Biochemist: A phenylalanine in a loop, beside helices rich in charged residues, stands out at this site. The target is a tautomerase cis-CaaD-like domain-containing protein from Trichoderma: MPTYVVTASKNALSPEAKQALARVITATHCEDSNIPFYLCQVVFQDVEPTQQFLNAEPVTVDQIWVRGDVRAGRSEEQKTRIIERIVREGSQVTGVSESKFWVYICDIPRMAEYGRILGPPGSEPEFIANLPADVRARFNIS

The starting design is a 69-residue minibinder: DSYLSEEDKAFLRARARAAIERYRELKAEGGEAAEKEIEDLEYYMENSQLKILRGKDPDELEAKLKASE

Predicted starting complex, target first:
């Protein structure tokens, strides 16, 4: 039940690469958490080339930052698996070297999705069962 | 699986093929680092969002992939 934000320089990722990376992130998190894809959001933020600095210098090569705001309560092992797979498969689908990926998971103690407050990890079946009718129709949820 | 588009299902099948291929490479390589990555791959193969593709045995998963196409 996360939002992942991918920050990179404008034109670092083609539209096709963005779609592929969004799928990698979504599938990785949803497999680890046993949740459906519609509980995972991915947002891309393009920055102008002069607005990203590394080593106090403007970034002149691809530099990908993935920050996941994730419901708190997962083990450190779970978070490490998510991070490692995003780096590995994200590199594979984008063609950007693993060394250019910075991937963070930030634990969020309180959040709402679809206008509803989330319970702790493991409470997803109850959350899904109580989704609003318009959300259920939007994603063809029984 | 009702929420998965055909494009998402195709992606998940491709992801499973890559996992099987990587699993076999790691088994051939051996070593502590390979064993750790194998454990992670087994976890992901067991938890595929496409339920028909769940399992730890690469030969069984490959057969399921062929049958699903």
């Amino acid at each position: 039940m996360p939002t992942y934000v991918v920050t990179a320089s404008k034109n670092a990722l083609s539209p096709e690469a963005k779609q592929a990376l969004a799928r990698v992130i979504t599938a990785t998190h949803c497999e680890d958490s046993n949740i459906p894809f519609y509980l995972c959001q991915v947002v891309f933020q393009d920055v102008e080339p002069t607005q990203q600095f590394l080593n106090a210098e403007p970034v002149t090569v691809d530099q990908i930052w993935v920050r996941g705001d994730v419901r708190a309560g997962r083990s450190e092992e779970q978070k490490t698996r998510i991070i490692e797979r995003i780096v590995r498969e994200g590199s594979q689908v984008t063609g950007v070297s693993e060394s250019k990926f910075w991937v963070y998971i930030c634990d969020i103690p309180r959040m709402a999705e679809y206008g509803r407050i989330l319970g702790p990890p493991g409470s997803e079946p109850e959350f899904i069962a109580n989704l609003p009718a318009d959300v259920r129709a939007r994603f063809n949820i029984s | 699986d009702s929420y998965l588009s055909e494009e998402d299902k195709a992606f998940l099948r491709a992801r499973a093929r890559a996992a099987i291929e990587r699993y076999r490479e790691l088994k051939a390589e051996g070593g502590e680092a390979a064993e750790k990555e194998i454990e992670d791959l087994e976890y992901y193969m067991e938890n595929s969002q496409l339920k028909i593709l769940r399992g730890k045995d690469p030969d069984e998963l490959e057969a399921k992939l062929k049958a699903s196409e």

How do they meet?

Structural biologist: That residue, target Phe37, touches binder Tyr3, Leu4, Asp8, Leu12 and Gln49, while the binder's first two helices lie against the target's helices. All structures and binding changes here are computed predictions, not measurements.

Biochemist: What does Y44R do in the binder's second helix?

Structural biologist: It is predicted to improve binding, and becomes the current lead. Tyrosine rests against target Glu31, Arg81 and Arg85 and hydrogen-bonds to the Arg81 backbone. Arginine keeps the Glu31 contact and forms a salt bridge with target Glu89, while binder Asp40 pairs with target Arg85. Better charge matching probably helps.

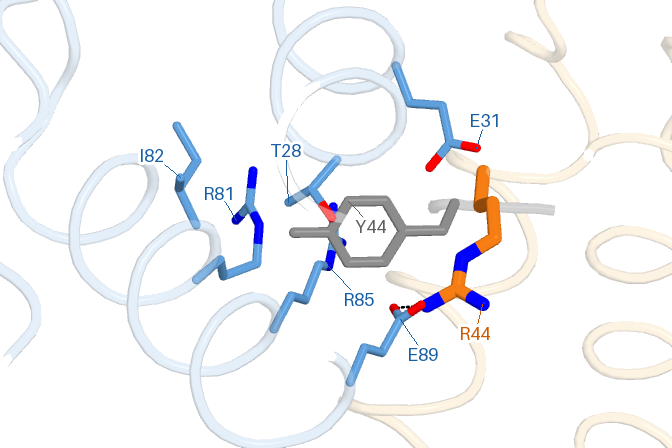
Y44R, with the old side chain gray, the new one orange, and target residues including Glu31, Arg85 and Glu89 blue. In every panel, a dashed line is a polar contact in that particular model; the text follows the consensus of the predictions, so the two can differ.

Biochemist: And F11L with L12K, in the first helix?

Structural biologist: That design ranks far lower. In the current lead, Phe11 covers target Arg23, Val24 and Ala27, and Leu12 touches target Phe37. The variant cannot be placed reliably, and this pair alone cannot separate the swaps' effects.

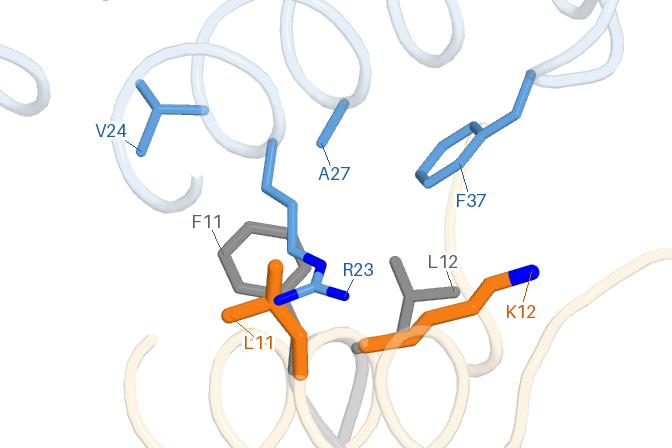
F11L and L12K overlaid on the earlier pose, with target Arg23, Val24, Ala27 and Phe37.

Biochemist: What about F11L alone?

Structural biologist: It is a far poorer predicted binder, again without a dependable pose, so the drop does not require L12K. Leucine is hydrophobic, but perhaps cannot cover the target helix as the broad ring does.

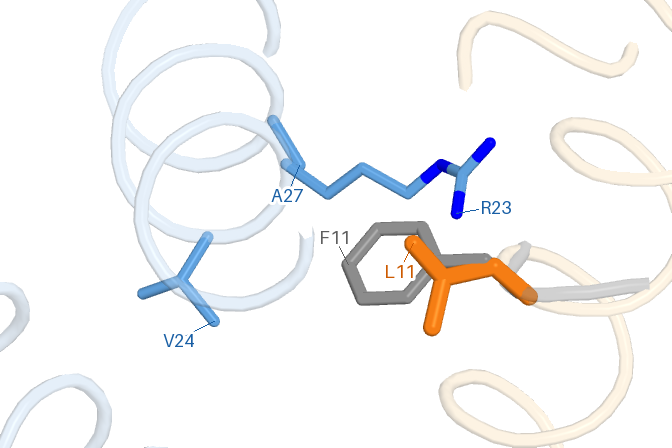
F11L overlaid on the earlier pose, with target Arg23, Val24 and Ala27.

Biochemist: How does the loop swap Q49L fare?

Structural biologist: It is predicted to bind worse. Glutamine hydrogen-bonds to the backbone of target Ile35 and Phe37. Leucine still touches target Cys30 and Phe37, but its side chain cannot make those bonds, which may explain the loss.

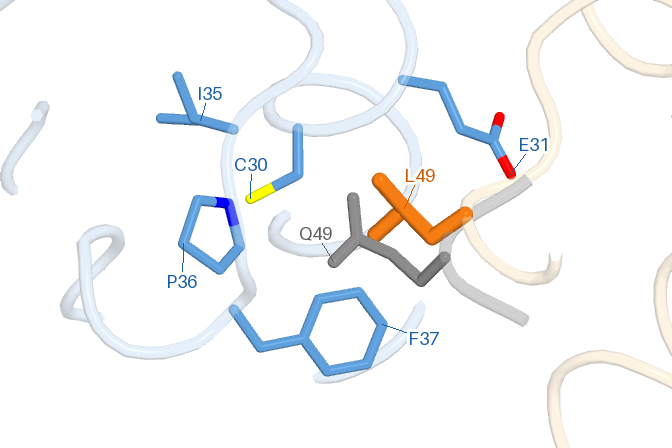
Q49L beside target Cys30, Ile35, Pro36 and Phe37.

Biochemist: What of K36Q with Y43R, in the second helix?

Structural biologist: This design ranks higher, and both swaps join the current lead. Position 36 has no steady target contact before or after. Arg43 gives up tyrosine's packing and backbone hydrogen bond with target Asp32 and sits near the similarly charged target Arg81, which hardly explains a gain. The benefit may be indirect: binder Arg44 now leans on target Arg85, and binder Asn47 hydrogen-bonds to the backbone of target Glu31. Neither swap can be credited alone.

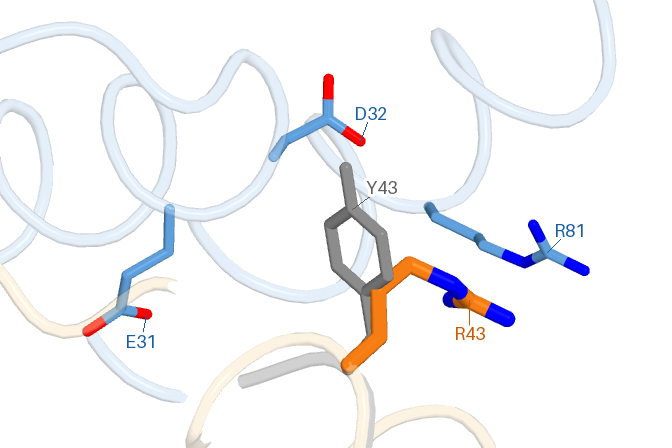
Y43R with target Glu31, Asp32 and Arg81.

Biochemist: And F11L in this new background?

Structural biologist: Once more, it is expected to be a much weaker binder. No reliable pose emerges, so the second-helix changes apparently cannot compensate for losing the ring against target Arg23, Val24 and Ala27.

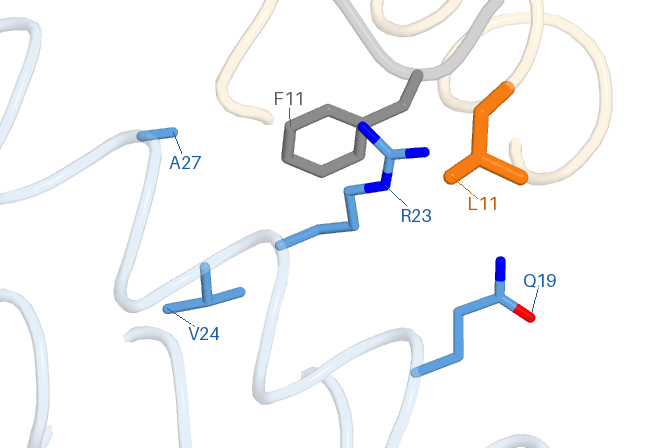
F11L near target Gln19, Arg23, Val24 and Ala27.

Biochemist: What happens with L4I, in the binder's opening loop?

Structural biologist: It is predicted to impair binding. Leucine touches target Phe37, whereas isoleucine finds no lasting contact. Branching closer to the backbone may keep it from reaching the ring.

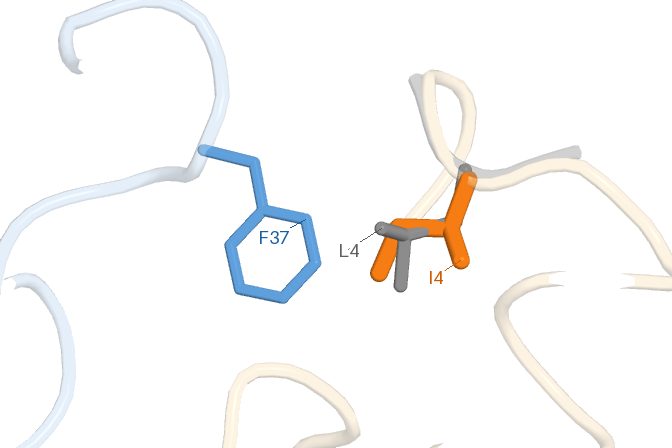
L4I beside target Phe37.

Biochemist: How about Q49F?

Structural biologist: It ranks far lower. Phenylalanine spreads across target Cys30, Glu31, Ile35, Pro36 and Phe37, but loses glutamine's hydrogen bonds to the backbone. Binder Arg44 and Asn47 also stop packing against target Glu31, suggesting that the ring crowds its neighbours.

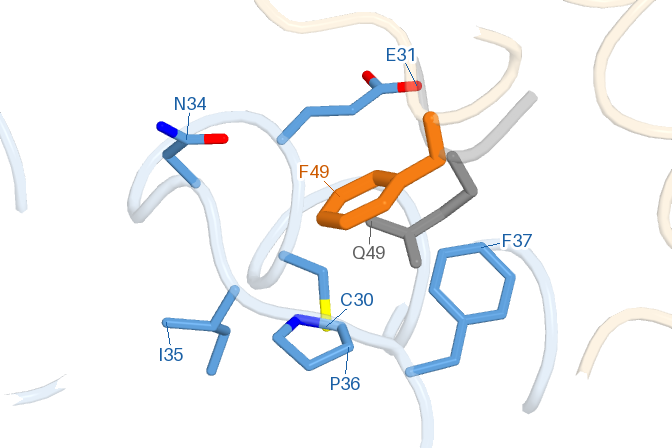
Q49F among target Cys30, Glu31, Ile35, Pro36 and Phe37.

Biochemist: And Q49D?

Structural biologist: That is a better predicted binder, and the current lead now carries it. Aspartate loses the bond to target Ile35, but still touches target Pro36 and Phe37 and hydrogen-bonds to the Phe37 backbone. Elsewhere, binder Arg43 pairs with target Asp32, and binder Arg15 hydrogen-bonds to target Thr28. A short hydrogen-bond acceptor seems to suit this loop.

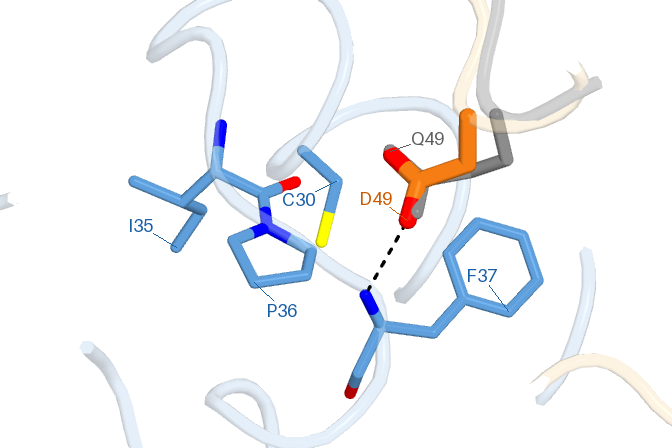
Q49D with target Cys30, Ile35, Pro36 and Phe37.

Biochemist: What about D8E in the first helix with E37I in the second?

Structural biologist: Together they are predicted to bind far worse, with no trustworthy pose. The current lead has salt bridges from Asp8 to target Arg23 and from Glu37 to target Arg88. Glutamate may be too long for the former, and isoleucine cannot form the latter, but their separate costs are unknown.

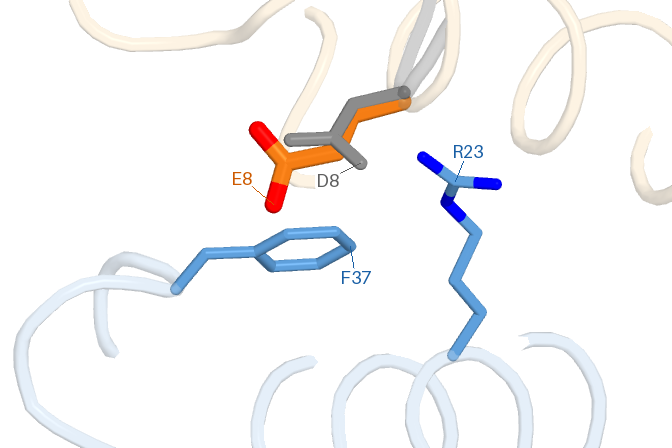
D8E overlaid on the earlier pose, with target Arg23 and Phe37.

Biochemist: And D8M by itself?

Structural biologist: It is expected to be a much weaker binder. Methionine touches target Arg23 and Phe37, but aspartate's salt bridge to that arginine is gone. Packing apparently cannot replace the charge pair.

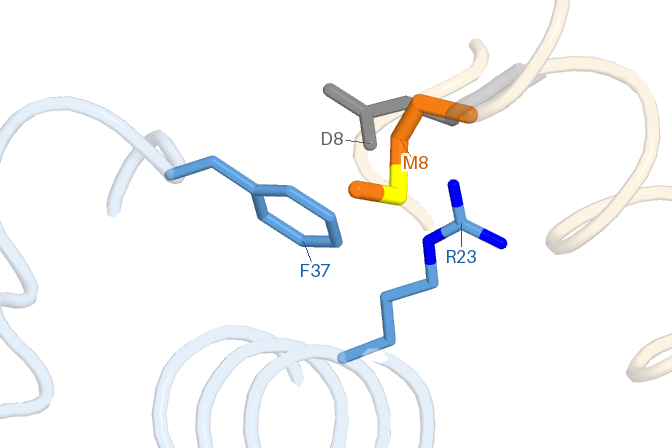
D8M beside target Arg23 and Phe37.

Biochemist: What does Y3L do in the opening loop?

Structural biologist: The design ranks far lower. Tyrosine lies against target Pro36, Phe37, Tyr38 and Phe139. The variant's placement is uncertain, but leucine plausibly lacks the reach and flat face to span that cluster of rings.

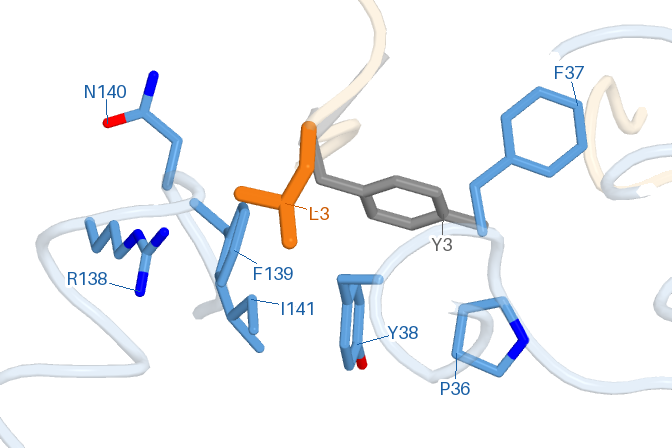
Y3L overlaid on the earlier pose, with target Pro36, Phe37, Tyr38 and Phe139.

Biochemist: How does F11E compare with the current lead?

Structural biologist: It is predicted to impair binding severely, leaving no reliable pose. Although target Arg23 offers an opposite charge, Val24 and Ala27 beside it probably need the ring's nonpolar cover.

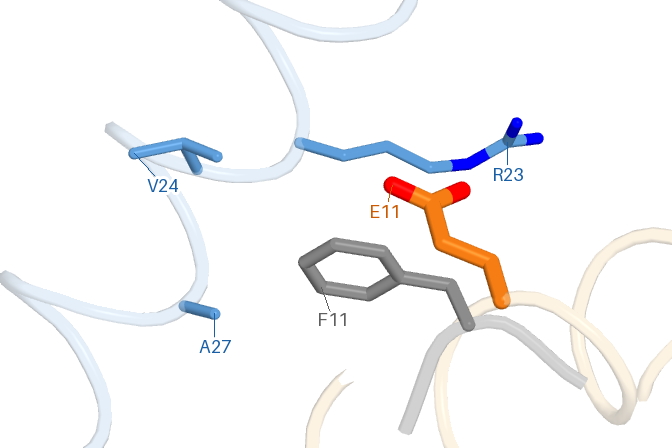
F11E overlaid on the earlier pose, with target Arg23, Val24 and Ala27.

Biochemist: What of E7Q, in the first helix, with D49M?

Structural biologist: That is a far poorer predicted binder. Position 7 only grazes target Arg23 either way. Methionine touches target Cys30 and Phe37 without aspartate's bond to the backbone, and binder Arg43 and Arg44 lose their salt bridges to target Asp32 and Glu31, respectively. This echoes the other hydrophobic swaps at 49, though E7Q may contribute.

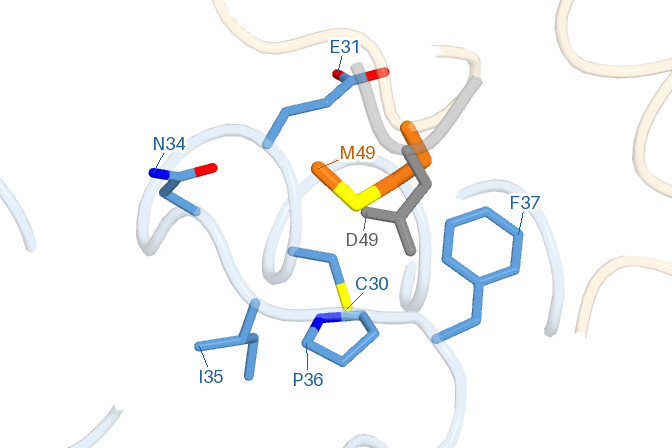
D49M among target Cys30, Glu31, Pro36 and Phe37.

Biochemist: And F11I with D49N?

Structural biologist: The pair ranks far lower and cannot be positioned with confidence. It removes the ring lying on target Arg23, Val24 and Ala27, and the charge beside target Pro36 and Phe37. Earlier swaps make position 11 the suspect, but asparagine's own effect remains unknown.

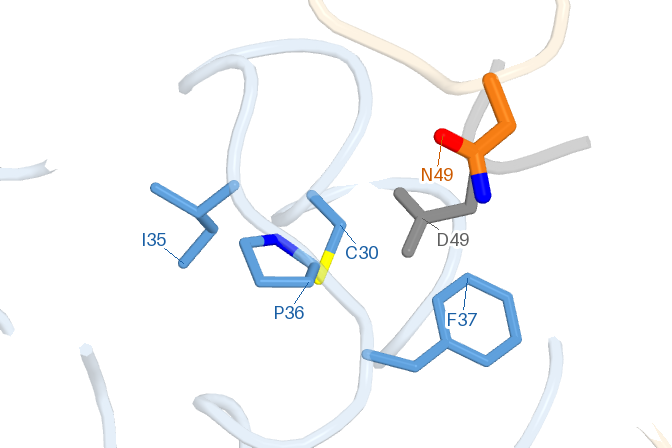
D49N overlaid on the earlier pose, with target Cys30, Ile35, Pro36 and Phe37.

Biochemist: How about Y3F with the second-helix swap N47F?

Structural biologist: This design is predicted to bind far worse, with no dependable pose. Position 3 keeps a ring for the patch around target Phe37 but loses its hydroxyl. Phenylalanine at 47 cannot reproduce asparagine's hydrogen bond to the backbone of target Glu31, and may fit poorly beside target Asn34. Either swap could be responsible.

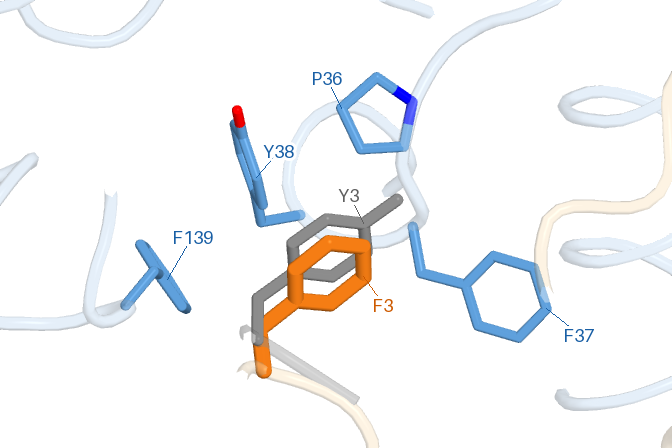
Y3F with target Pro36, Phe37, Tyr38 and Phe139.

Biochemist: What do E37R and R43N do in the second helix?

Structural biologist: The result is expected to be a much weaker binder. Glu37's salt bridge to target Arg88 and Arg43's to target Asp32 both disappear, neither replacement holds a steady contact, and the binder shifts. Lost charge matching is a likely cause, though the swaps cannot be judged separately.

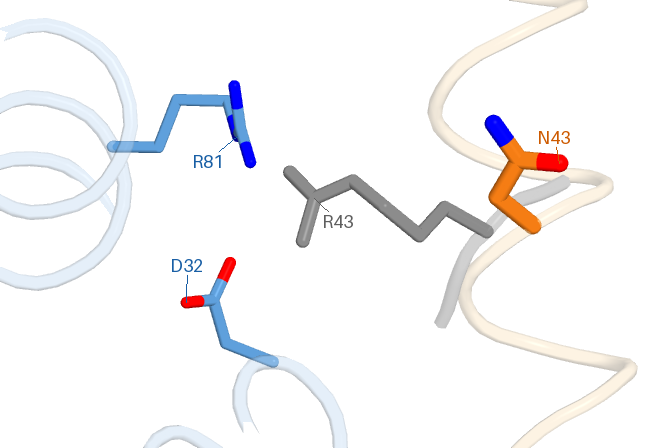
R43N near target Asp32 and Arg81.

Biochemist: Which design comes out best overall?

Structural biologist: The one carrying K36Q, Y43R, Y44R and Q49D, a far better predicted binder than the start, with a confidently modelled interface: DSYLSEEDKAFLRARARAAIERYRELKAEGGEAAEQEIEDLERRMENSDLKILRGKDPDELEAKLKASE

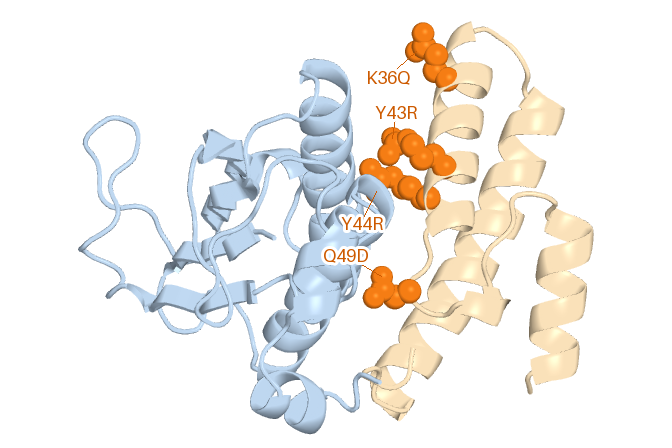
The final complex, with the target pale blue, the binder pale orange, and side chains that differ from the start as orange spheres.

Biochemist: So what does this target want from a binder?

Structural biologist: The predictions favor well-fitted nonpolar contacts: binder Tyr3 and Leu4 around target Phe37, and binder Phe11 across target Arg23, Val24 and Ala27. They favor aspartate at binder position 8, to pair with target Arg23, and a small hydrogen-bond acceptor at 49 for the target loop's backbone, with aspartate the best tried.

Along the binder's second helix, they favor matched charges: Arg43 and Arg44 facing target Asp32 and Glu31, and Glu37 and Asp40 facing target Arg88 and Arg85, with binder Asn47 bonding to the target backbone. Of those, only position 44 is tested alone.

They disfavor replacing the rings at 3 and 11, putting isoleucine at 4, removing the charge at 8, and placing a hydrophobic side chain at 49, even one that touches more of the target.